The binder covers a patch of β-strands and adjoining loops on a bacterial DUF6314 domain-containing protein. This surface mixes aliphatic and aromatic side chains with charged ones, and the binder, a 65-residue miniprotein, meets it mainly through its N-terminal loop and first strand. All structures here are computed, so every effect on binding is a prediction rather than a measurement.

Target sequence: MSGQWHLARQIHDHLTGQQGTLTGTASFTENAPANMHWHEHGTLSIGTYEGEAWRDYRVIQADDGMTRITFDDGCPFFDLPNSLGRADIDHSCPPDRYIGTITVLSDNQWQLDWTIRGPRKNLTIGTVYTREP

Starting binder: MRINLFRPGESYRVKVKSNGKKRRATLRVDEDSDEYVRVTVTFDDDGTEEEVEAYADDDGTVVID

A model of the two together, with the target as the first chain:
Amino acid sequence: MSGQWHLARQIHDHLTGQQGTLTGTASFTENAPANMHWHEHGTLSIGTYEGEAWRDYRVIQADDGMTRITFDDGCPFFDLPNSLGRADIDHSCPPDRYIGTITVLSDNQWQLDWTIRGPRKNLTIGTVYTREP
Amino acid sequence: MRINLFRPGESYRVKVKSNGKKRRATLRVDEDSDEYVRVTVTFDDDGTEEEVEAYADDDGTVVID
Repeated sequence: MSGQWHLARQIHDHLTGQQGTLTGTASFTENAPANMHWHEHGTLSIGTYEGEAWRDYRVIQADDGMTRITFDDGCPFFDLPNSLGRADIDHSCPPDRYIGTITVLSDNQWQLDWTIRGPRKNLTIGTVYTREP
Repeated sequence: MRINLFRPGESYRVKVKSNGKKRRATLRVDEDSDEYVRVTVTFDDDGTEEEVEAYADDDGTVVID
């Protein structure tokens, strides 16, 4: 997982009917044993907006066999088993609920798909990560 | 960009109209709730930061320029 990945993201906002894309890169950089920084940066185009967007996560390998994903400030986001192939995520981030699927397609390609629902949110977000040379 | 797309922890390059002038800035989403989104806007030209609450309108969308 470490290294550079091209990302191609499709965004569907079901409340407004808008569709968007983000094209960019993701990097996973080991900062310490069992700790990585996950940085995403790209060009987002949706509705009338076109511009750069980015986000940062921390990736923490825990002793219990889980990988913990937090926001950059350390607040919890979701956990993954260290297993291969496919993982399902059901995370409450009040007022919203995140339902996600990670699918490993190969050593060089994986997907993260989100369905995000809340009082003012109804999004599906699909991202394909492809390893850069 | 409409506020219902914002996710906590995301940052965006934006142009903000301030003092009759479009200023380049970075918008960071700090908090998302069912009534508002709190964001921090950092302006490129002078480095000042402003915390802003953006509220959803009647159809559940809010536009921040």

Each mutant carries replacements in the binder and is compared with the incumbent, the best design up to that point.

What do E10Y and A56W do to the starting design? Binder Glu10, in the first strand, lies against target Arg55 and forms a salt bridge with it. Binder Ala56 has no steady target contact.

Result: The mutant is a poorer predicted binder. Tyr10 still leans on Arg55 and hydrogen-bonds to target Arg9, while Trp56 only grazes target Arg120. Losing the charge pair is a plausible cause, though binder Asn4 also loses its hydrogen bond to target Asp13.

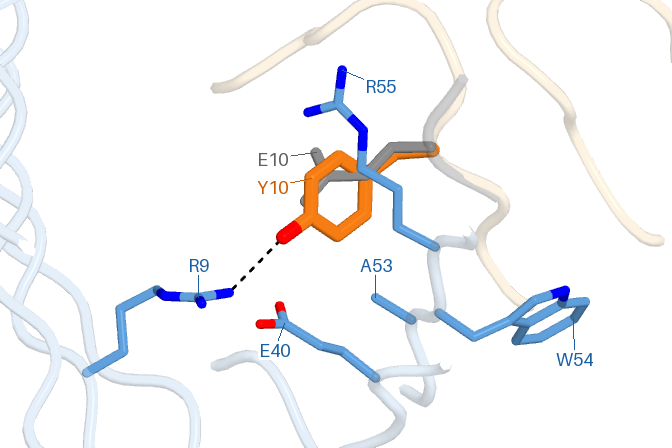
E10Y is shown near target Arg9 and Arg55, with the old side chain gray, the new one orange and target residues blue. Throughout, dashed lines are the polar contacts of just the one model drawn; the description keeps to bonds found in a majority of the models.

How does the N-terminal loop respond to L5I and P8N? Binder Leu5 rests on target Asp13 and Ile46, and the backbone of Pro8 hydrogen-bonds to target Arg55.

Result: Predicted affinity decreases sharply, and no reliable bound arrangement emerges. Isoleucine branches closer to the backbone than leucine, and asparagine lacks proline's rigidity, so either could unsettle the loop.

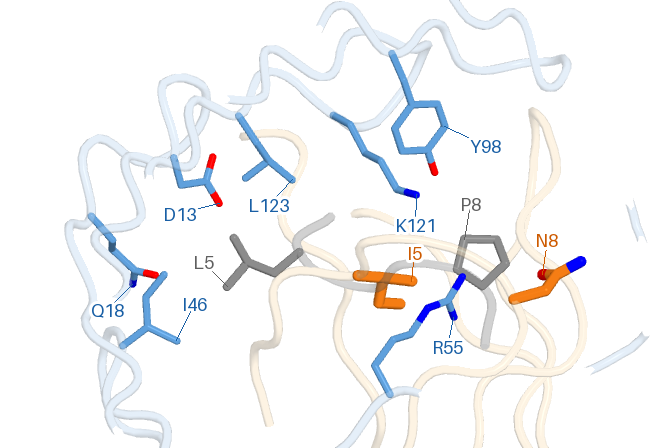
L5I and P8N are shown with target Asp13, Ile46 and Arg55.

What follows from R2W and S11H? Binder Arg2 brushes target Thr16 and Gln18. Ser11 pairs backbone to backbone with target Trp54 and lies against it.

Result: Predicted affinity is essentially unchanged. His11 keeps the strand pairing. Trp2 settles on target Tyr49 and binder Leu5 reaches target Ile11 and Leu123, but binder Met1 leaves target Leu44 and Tyr49, so gains and losses may cancel.

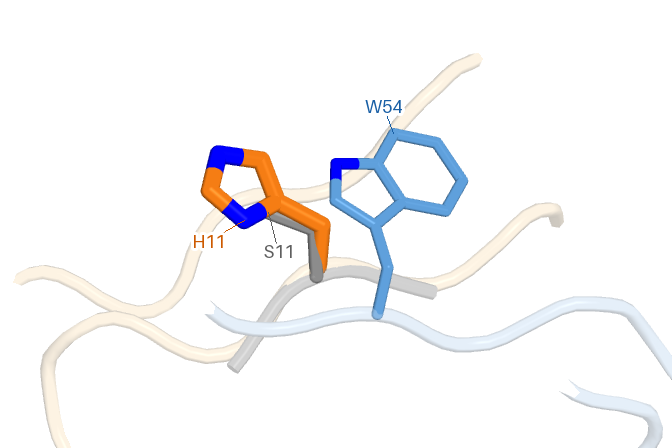
S11H is shown beside target Trp54.

What happens with S11M and R13V in the first strand? Binder Ser11 pairs with target Trp54. Arg13 makes backbone hydrogen bonds to target Tyr49 and Glu52, and rests against Glu52 and Trp54.

Result: This mutant ranks worse. Both new residues keep those contacts, although binder Met1 slips off target Leu44. The contacts explain little, but removing a positive charge beside acidic Glu52 may contribute.

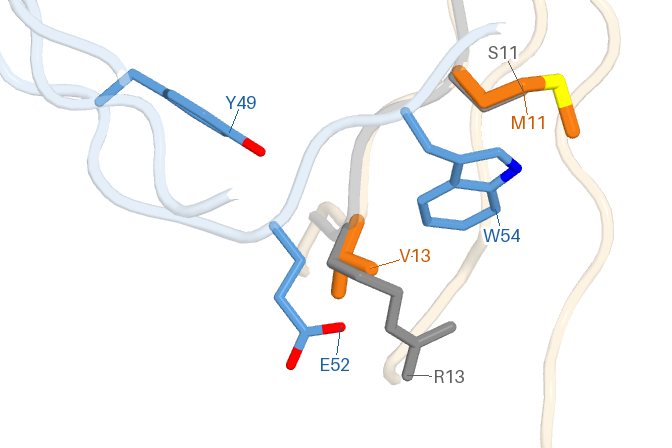
R13V and S11M are shown with target Tyr49, Glu52 and Trp54.

How do R7K and G9F fare? Binder Arg7 touches target Ile125 and sits near the like charges of target Arg9 and Arg55. Gly9 has only glancing contact with target Trp54, Arg55 and Asp56.

Result: The pair is predicted to diminish binding greatly, leaving the binder's placement uncertain. Lysine retains the charge, so suspicion falls more on Phe9, which adds a bulky ring where glycine may help the chain turn into the strand.

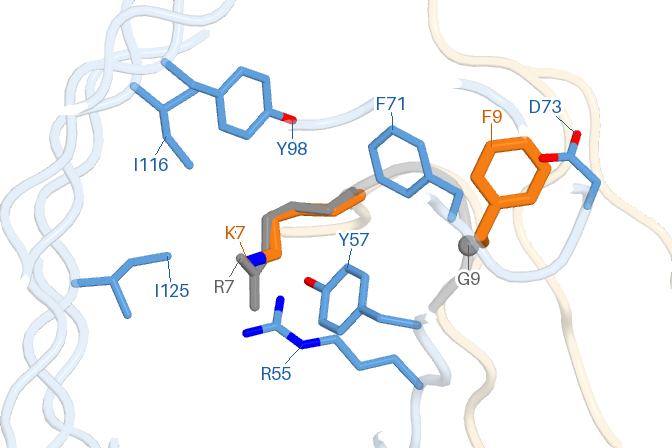
R7K and G9F are shown with target Arg55, Tyr57, Phe71 and Ile125.

What about R7Y with S11M? These replace binder Arg7, which lies on target Ile125 near two target arginines, and Ser11, the partner of target Trp54.

Result: The mutant is a much poorer predicted binder, with no dependable docking. Met11 allowed a bound structure earlier, which suggests that the rigid tyrosine ring fits badly at position 7.

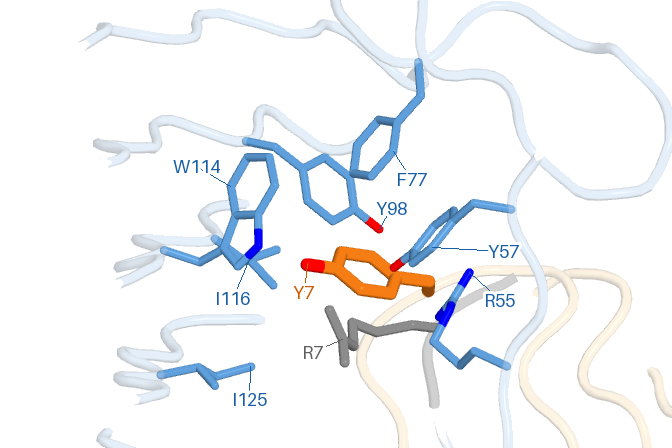
R7Y is shown with target Arg55, Tyr98, Ile116 and Ile125.

Where do R13L and G60W lead? Binder Arg13 engages target Tyr49, Glu52 and Trp54, whereas Gly60, in the binder's sixth strand, makes no lasting target contact.

Result: The design ranks far worse and cannot be placed with confidence. Valine at position 13 preserved the strand pairing, so a large tryptophan disturbing the fold or crowding the interface is a reasonable, untested explanation.

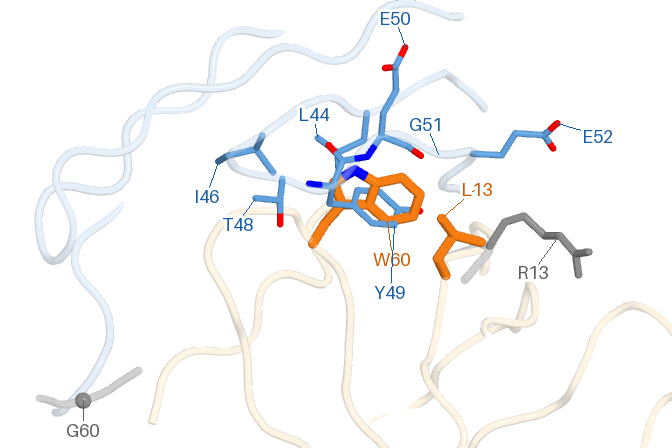
G60W and R13L are shown near target Thr48, Tyr49 and Glu52, with the mutant laid onto the earlier design's pose.

What is the effect of N4G and D32N? Binder Asn4 hydrogen-bonds to target Asp13. Asp32, in the second strand, forms a salt bridge with target Lys121 but also lies near acidic target Asp96.

Result: Predicted affinity decreases. Gly4 and Asn32 barely reach the target, and both the hydrogen bond and the salt bridge are gone. A new salt bridge from binder Arg2 to Asp13 apparently does not compensate.

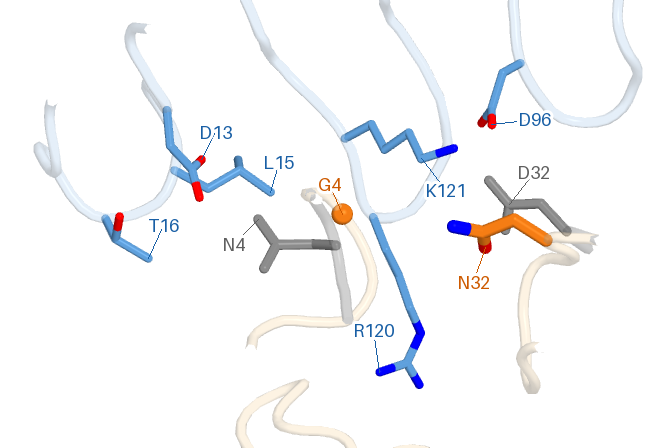
D32N and N4G are shown with target Asp13, Asp96 and Lys121.

How do R2L and S11N compare with the incumbent? Binder Arg2 only skims target Thr16 and Gln18, and Ser11 pairs with target Trp54.

Result: The mutant is a better predicted binder and becomes the incumbent, carrying both replacements forward. Asn11 keeps the pairing and adds a side-chain hydrogen bond to the Trp54 backbone. Leu2 takes over target Tyr49 from binder Met1, while binder Leu5 leaves target Asp13 and gains target Ile11, Leu44 and Leu123. The extra bond and more complete hydrophobic packing could both help, but their shares cannot be separated.

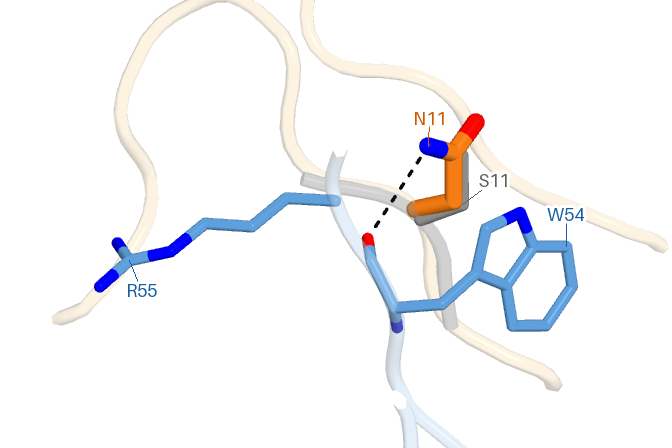
S11N is shown with target Trp54 and Arg55.

What do M1A and R13M change? The backbone of binder Met1 now hydrogen-bonds to target Gln18, and Arg13 still lies along target Tyr49, Glu52 and Trp54.

Result: These replacements are predicted to diminish binding. Ala1 loses the Gln18 bond, while Met13 keeps the contacts of arginine. As with valine and leucine, the positive charge beside Glu52 disappears, which may matter here too.

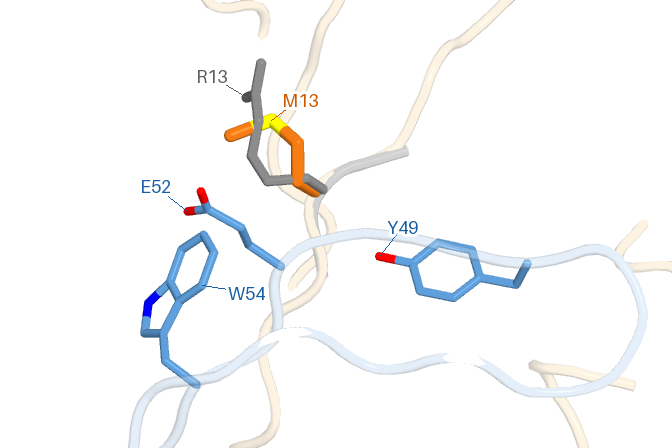
R13M is shown with target Tyr49, Glu52 and Trp54.

What comes of L5G and F6M? Binder Leu5 nestles among target Ile11, Leu44, Ile46 and Leu123, and the backbone of Phe6 hydrogen-bonds to target Lys121.

Result: Predicted affinity decreases steeply. Met6 preserves the backbone bond, but Gly5 scarcely reaches Leu123. Emptying the hydrophobic patch is the likeliest cause, with added loop flexibility a possible further cost.

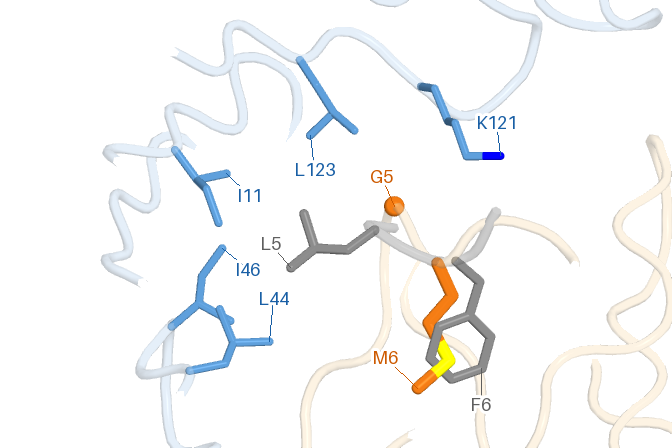
L5G and F6M are shown with target Ile11, Leu44, Ile46, Lys121 and Leu123.

And how do L5N and E35D perform? Binder Leu5 occupies that same hydrophobic patch, while Glu35, in a loop, just brushes target Arg120.

Result: The mutant ranks worse. Asp35 stays peripheral, Asn5 retains only target Ile46, and binder Leu2 leaves target Tyr49. Asparagine resembles leucine in shape, but its polar amide probably suits these oily neighbors poorly.

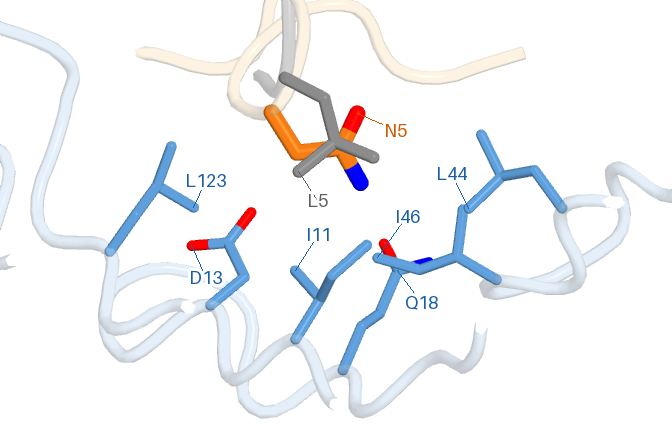
L5N is shown with target Ile11, Leu44, Ile46 and Leu123.

What do M1H and N4W bring? Binder Met1 bonds through its backbone to target Gln18, and Asn4 both touches and hydrogen-bonds to target Asp13.

Result: A poorer predicted binder emerges. Both hydrogen bonds vanish, and Trp4 lies against target Arg120 instead. Binder Leu5 also loses target Ile11, Leu44 and Leu123, suggesting that its neighbors in the loop help to position it.

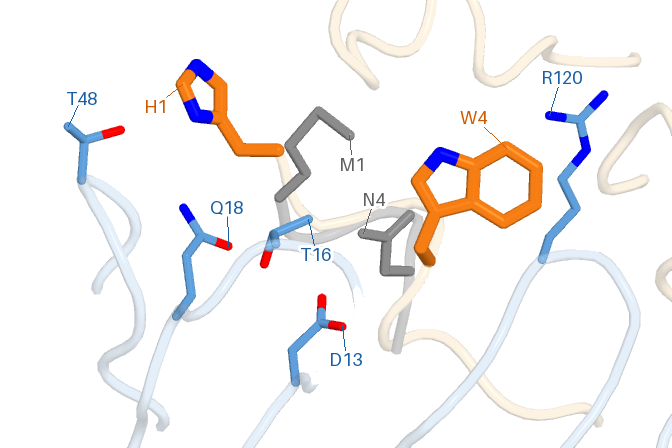
N4W and M1H are shown with target Asp13, Gln18 and Arg120.

How does the interface take R7M and D59V? In the incumbent, binder Arg7 rests on target Tyr98 and Ile116, close to positively charged target Arg55. Binder Asp59 grazes target Thr48.

Result: The mutant ranks about level with the incumbent, which stays. Met7 keeps the packing without the like-charge pairing, and Val59 has no steady contact. A long, flexible side chain may matter more at position 7 than its charge.

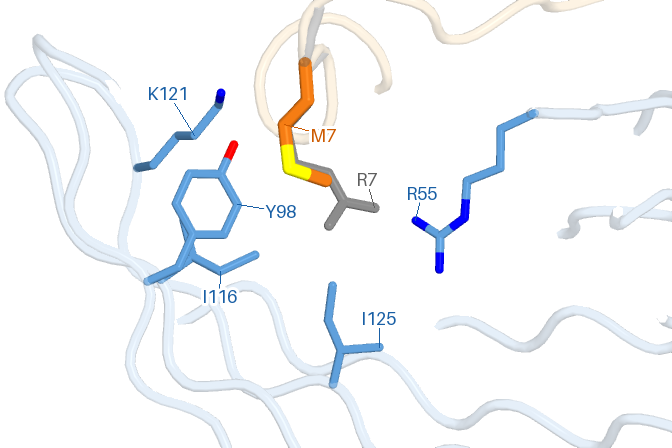
R7M is shown with target Arg55, Tyr98 and Ile116.

What happens with N4D and Y36W? Binder Asn4 hydrogen-bonds to target Asp13, and Tyr36 sits at the fringe of target Arg120.

Result: Predicted affinity holds roughly steady, and neither replacement is kept. Trp36 remains marginal. Asp4 still touches Asp13 but trades the hydrogen bond for a like-charge encounter. A new bond from the binder's Met1 backbone to Asp13 may offset that cost.

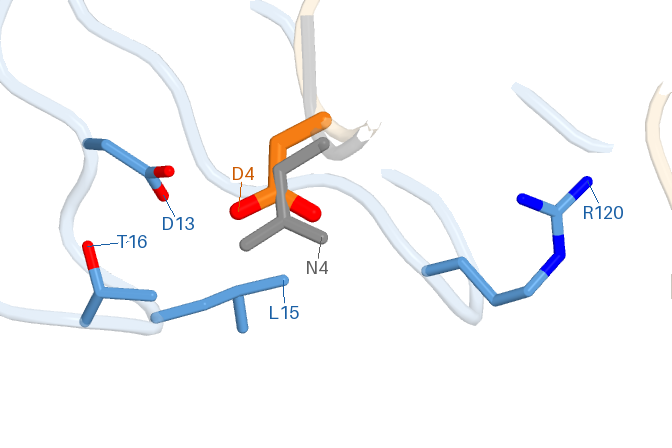
N4D is shown with target Asp13 and Arg120.

What is the outcome of L2M and Y12F? Binder Leu2 lies on target Tyr49, and Tyr12, in the first strand, covers target Leu44 and Ala53.

Result: The pair is predicted to diminish binding. Both new side chains keep their partners, yet binder Leu5 loses target Ile11 and Leu44. Small changes around this leucine may loosen its fit, though which replacement does so is unclear.

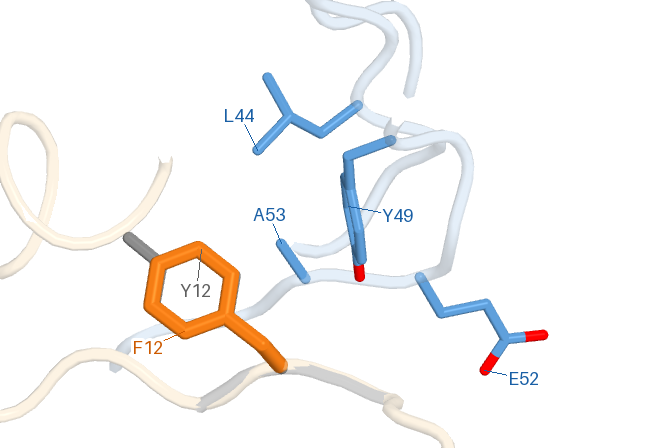
Y12F is shown with target Leu44, Tyr49 and Ala53.

How do E10D and V62I fare together? Binder Glu10 lies against target Arg55 in a salt bridge, while Val62, in the sixth strand, has no steady target contact.

Result: They are predicted to boost binding substantially, and both pass into the new incumbent. Asp10 keeps the salt bridge with a shorter side chain. Binder Arg7 now rests against Arg55, and the Pro8 backbone regains its hydrogen bond to it. Aspartate may hold Arg55 in a more useful position, but Ile62, still away from the target, could contribute through the binder's fold.

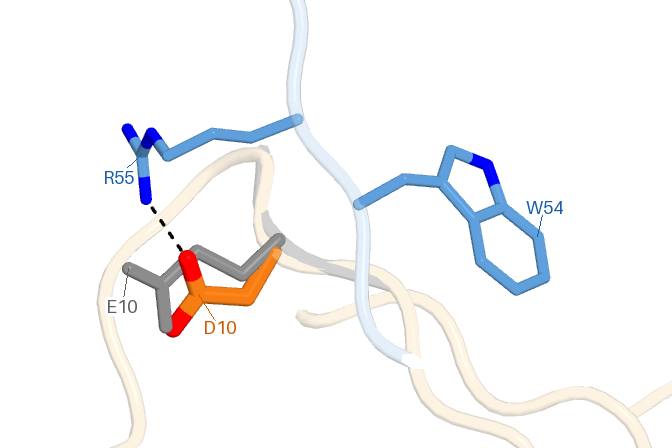
E10D is shown with target Trp54 and Arg55.

What follows from D10N and Y12N? Binder Asp10 pairs its charge with target Arg55, and Tyr12 covers target Leu44 and Ala53.

Result: This mutant ranks far worse, with no trustworthy bound structure. It gives up both a salt bridge and an aromatic cover for nonpolar residues, and either loss could be responsible.

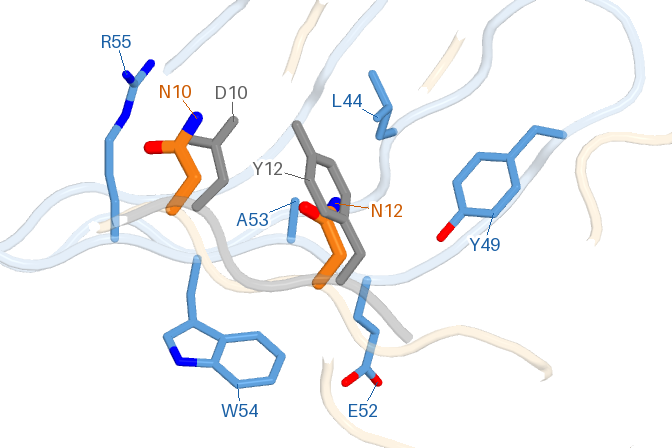
Y12N and D10N are shown with target Leu44, Ala53 and Arg55.

What do L5V and D10E do? Binder Leu5 contacts target Ile11, Leu44, Ile46 and Leu123, and Asp10 forms the salt bridge with target Arg55.

Result: Predicted affinity decreases markedly. Glu10 keeps the salt bridge, but Val5 touches only target Asp13 and Ile46, and the loop loses its hydrogen bonds to target Gln18, Asp13 and Lys121. Valine is probably too short for the patch, although the return to glutamate may share the blame.

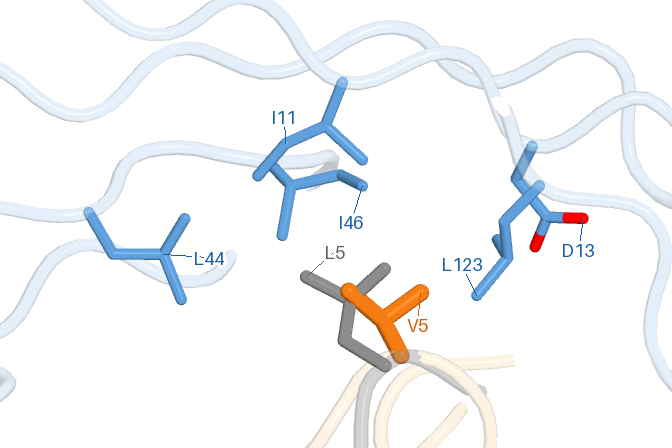
L5V is shown with target Ile11, Leu44, Ile46 and Leu123.

The best design overall carries R2L, E10D, S11N and V62I. It is a far better predicted binder than the start, and its interface is modeled with confidence.

Final binder: MLINLFRPGDNYRVKVKSNGKKRRATLRVDEDSDEYVRVTVTFDDDGTEEEVEAYADDDGTIVID

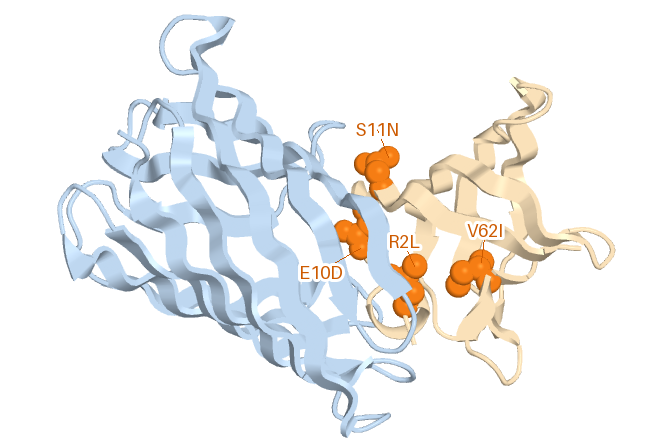
The final complex is shown with the target pale blue, the binder pale orange and the side chains that differ from the start as orange spheres.

For this target, the predictions favor a binder strand paired with target Glu52 and Trp54, preceded by a loop that fills the hydrophobic patch. Along the strand, they favor a short acidic residue at binder position 10 for target Arg55, asparagine at 11 for the Trp54 backbone, tyrosine at 12 over target Leu44 and Ala53, and arginine at 13 beside Glu52. In the loop, they favor leucine at 5 among target Ile11, Leu44, Ile46 and Leu123, leucine at 2 on target Tyr49, a small polar residue at 4, and arginine or methionine at 7. Binder Asp32 supplies an acid for target Arg120 and Lys121.

The predictions argue against shrinking position 5 or making it polar or β-branched, removing the charges at 10, 13 or 32, and placing bulky rings at 4, 7, 9 or 60. Because every replacement arrives with a partner, each of these preferences remains an inference.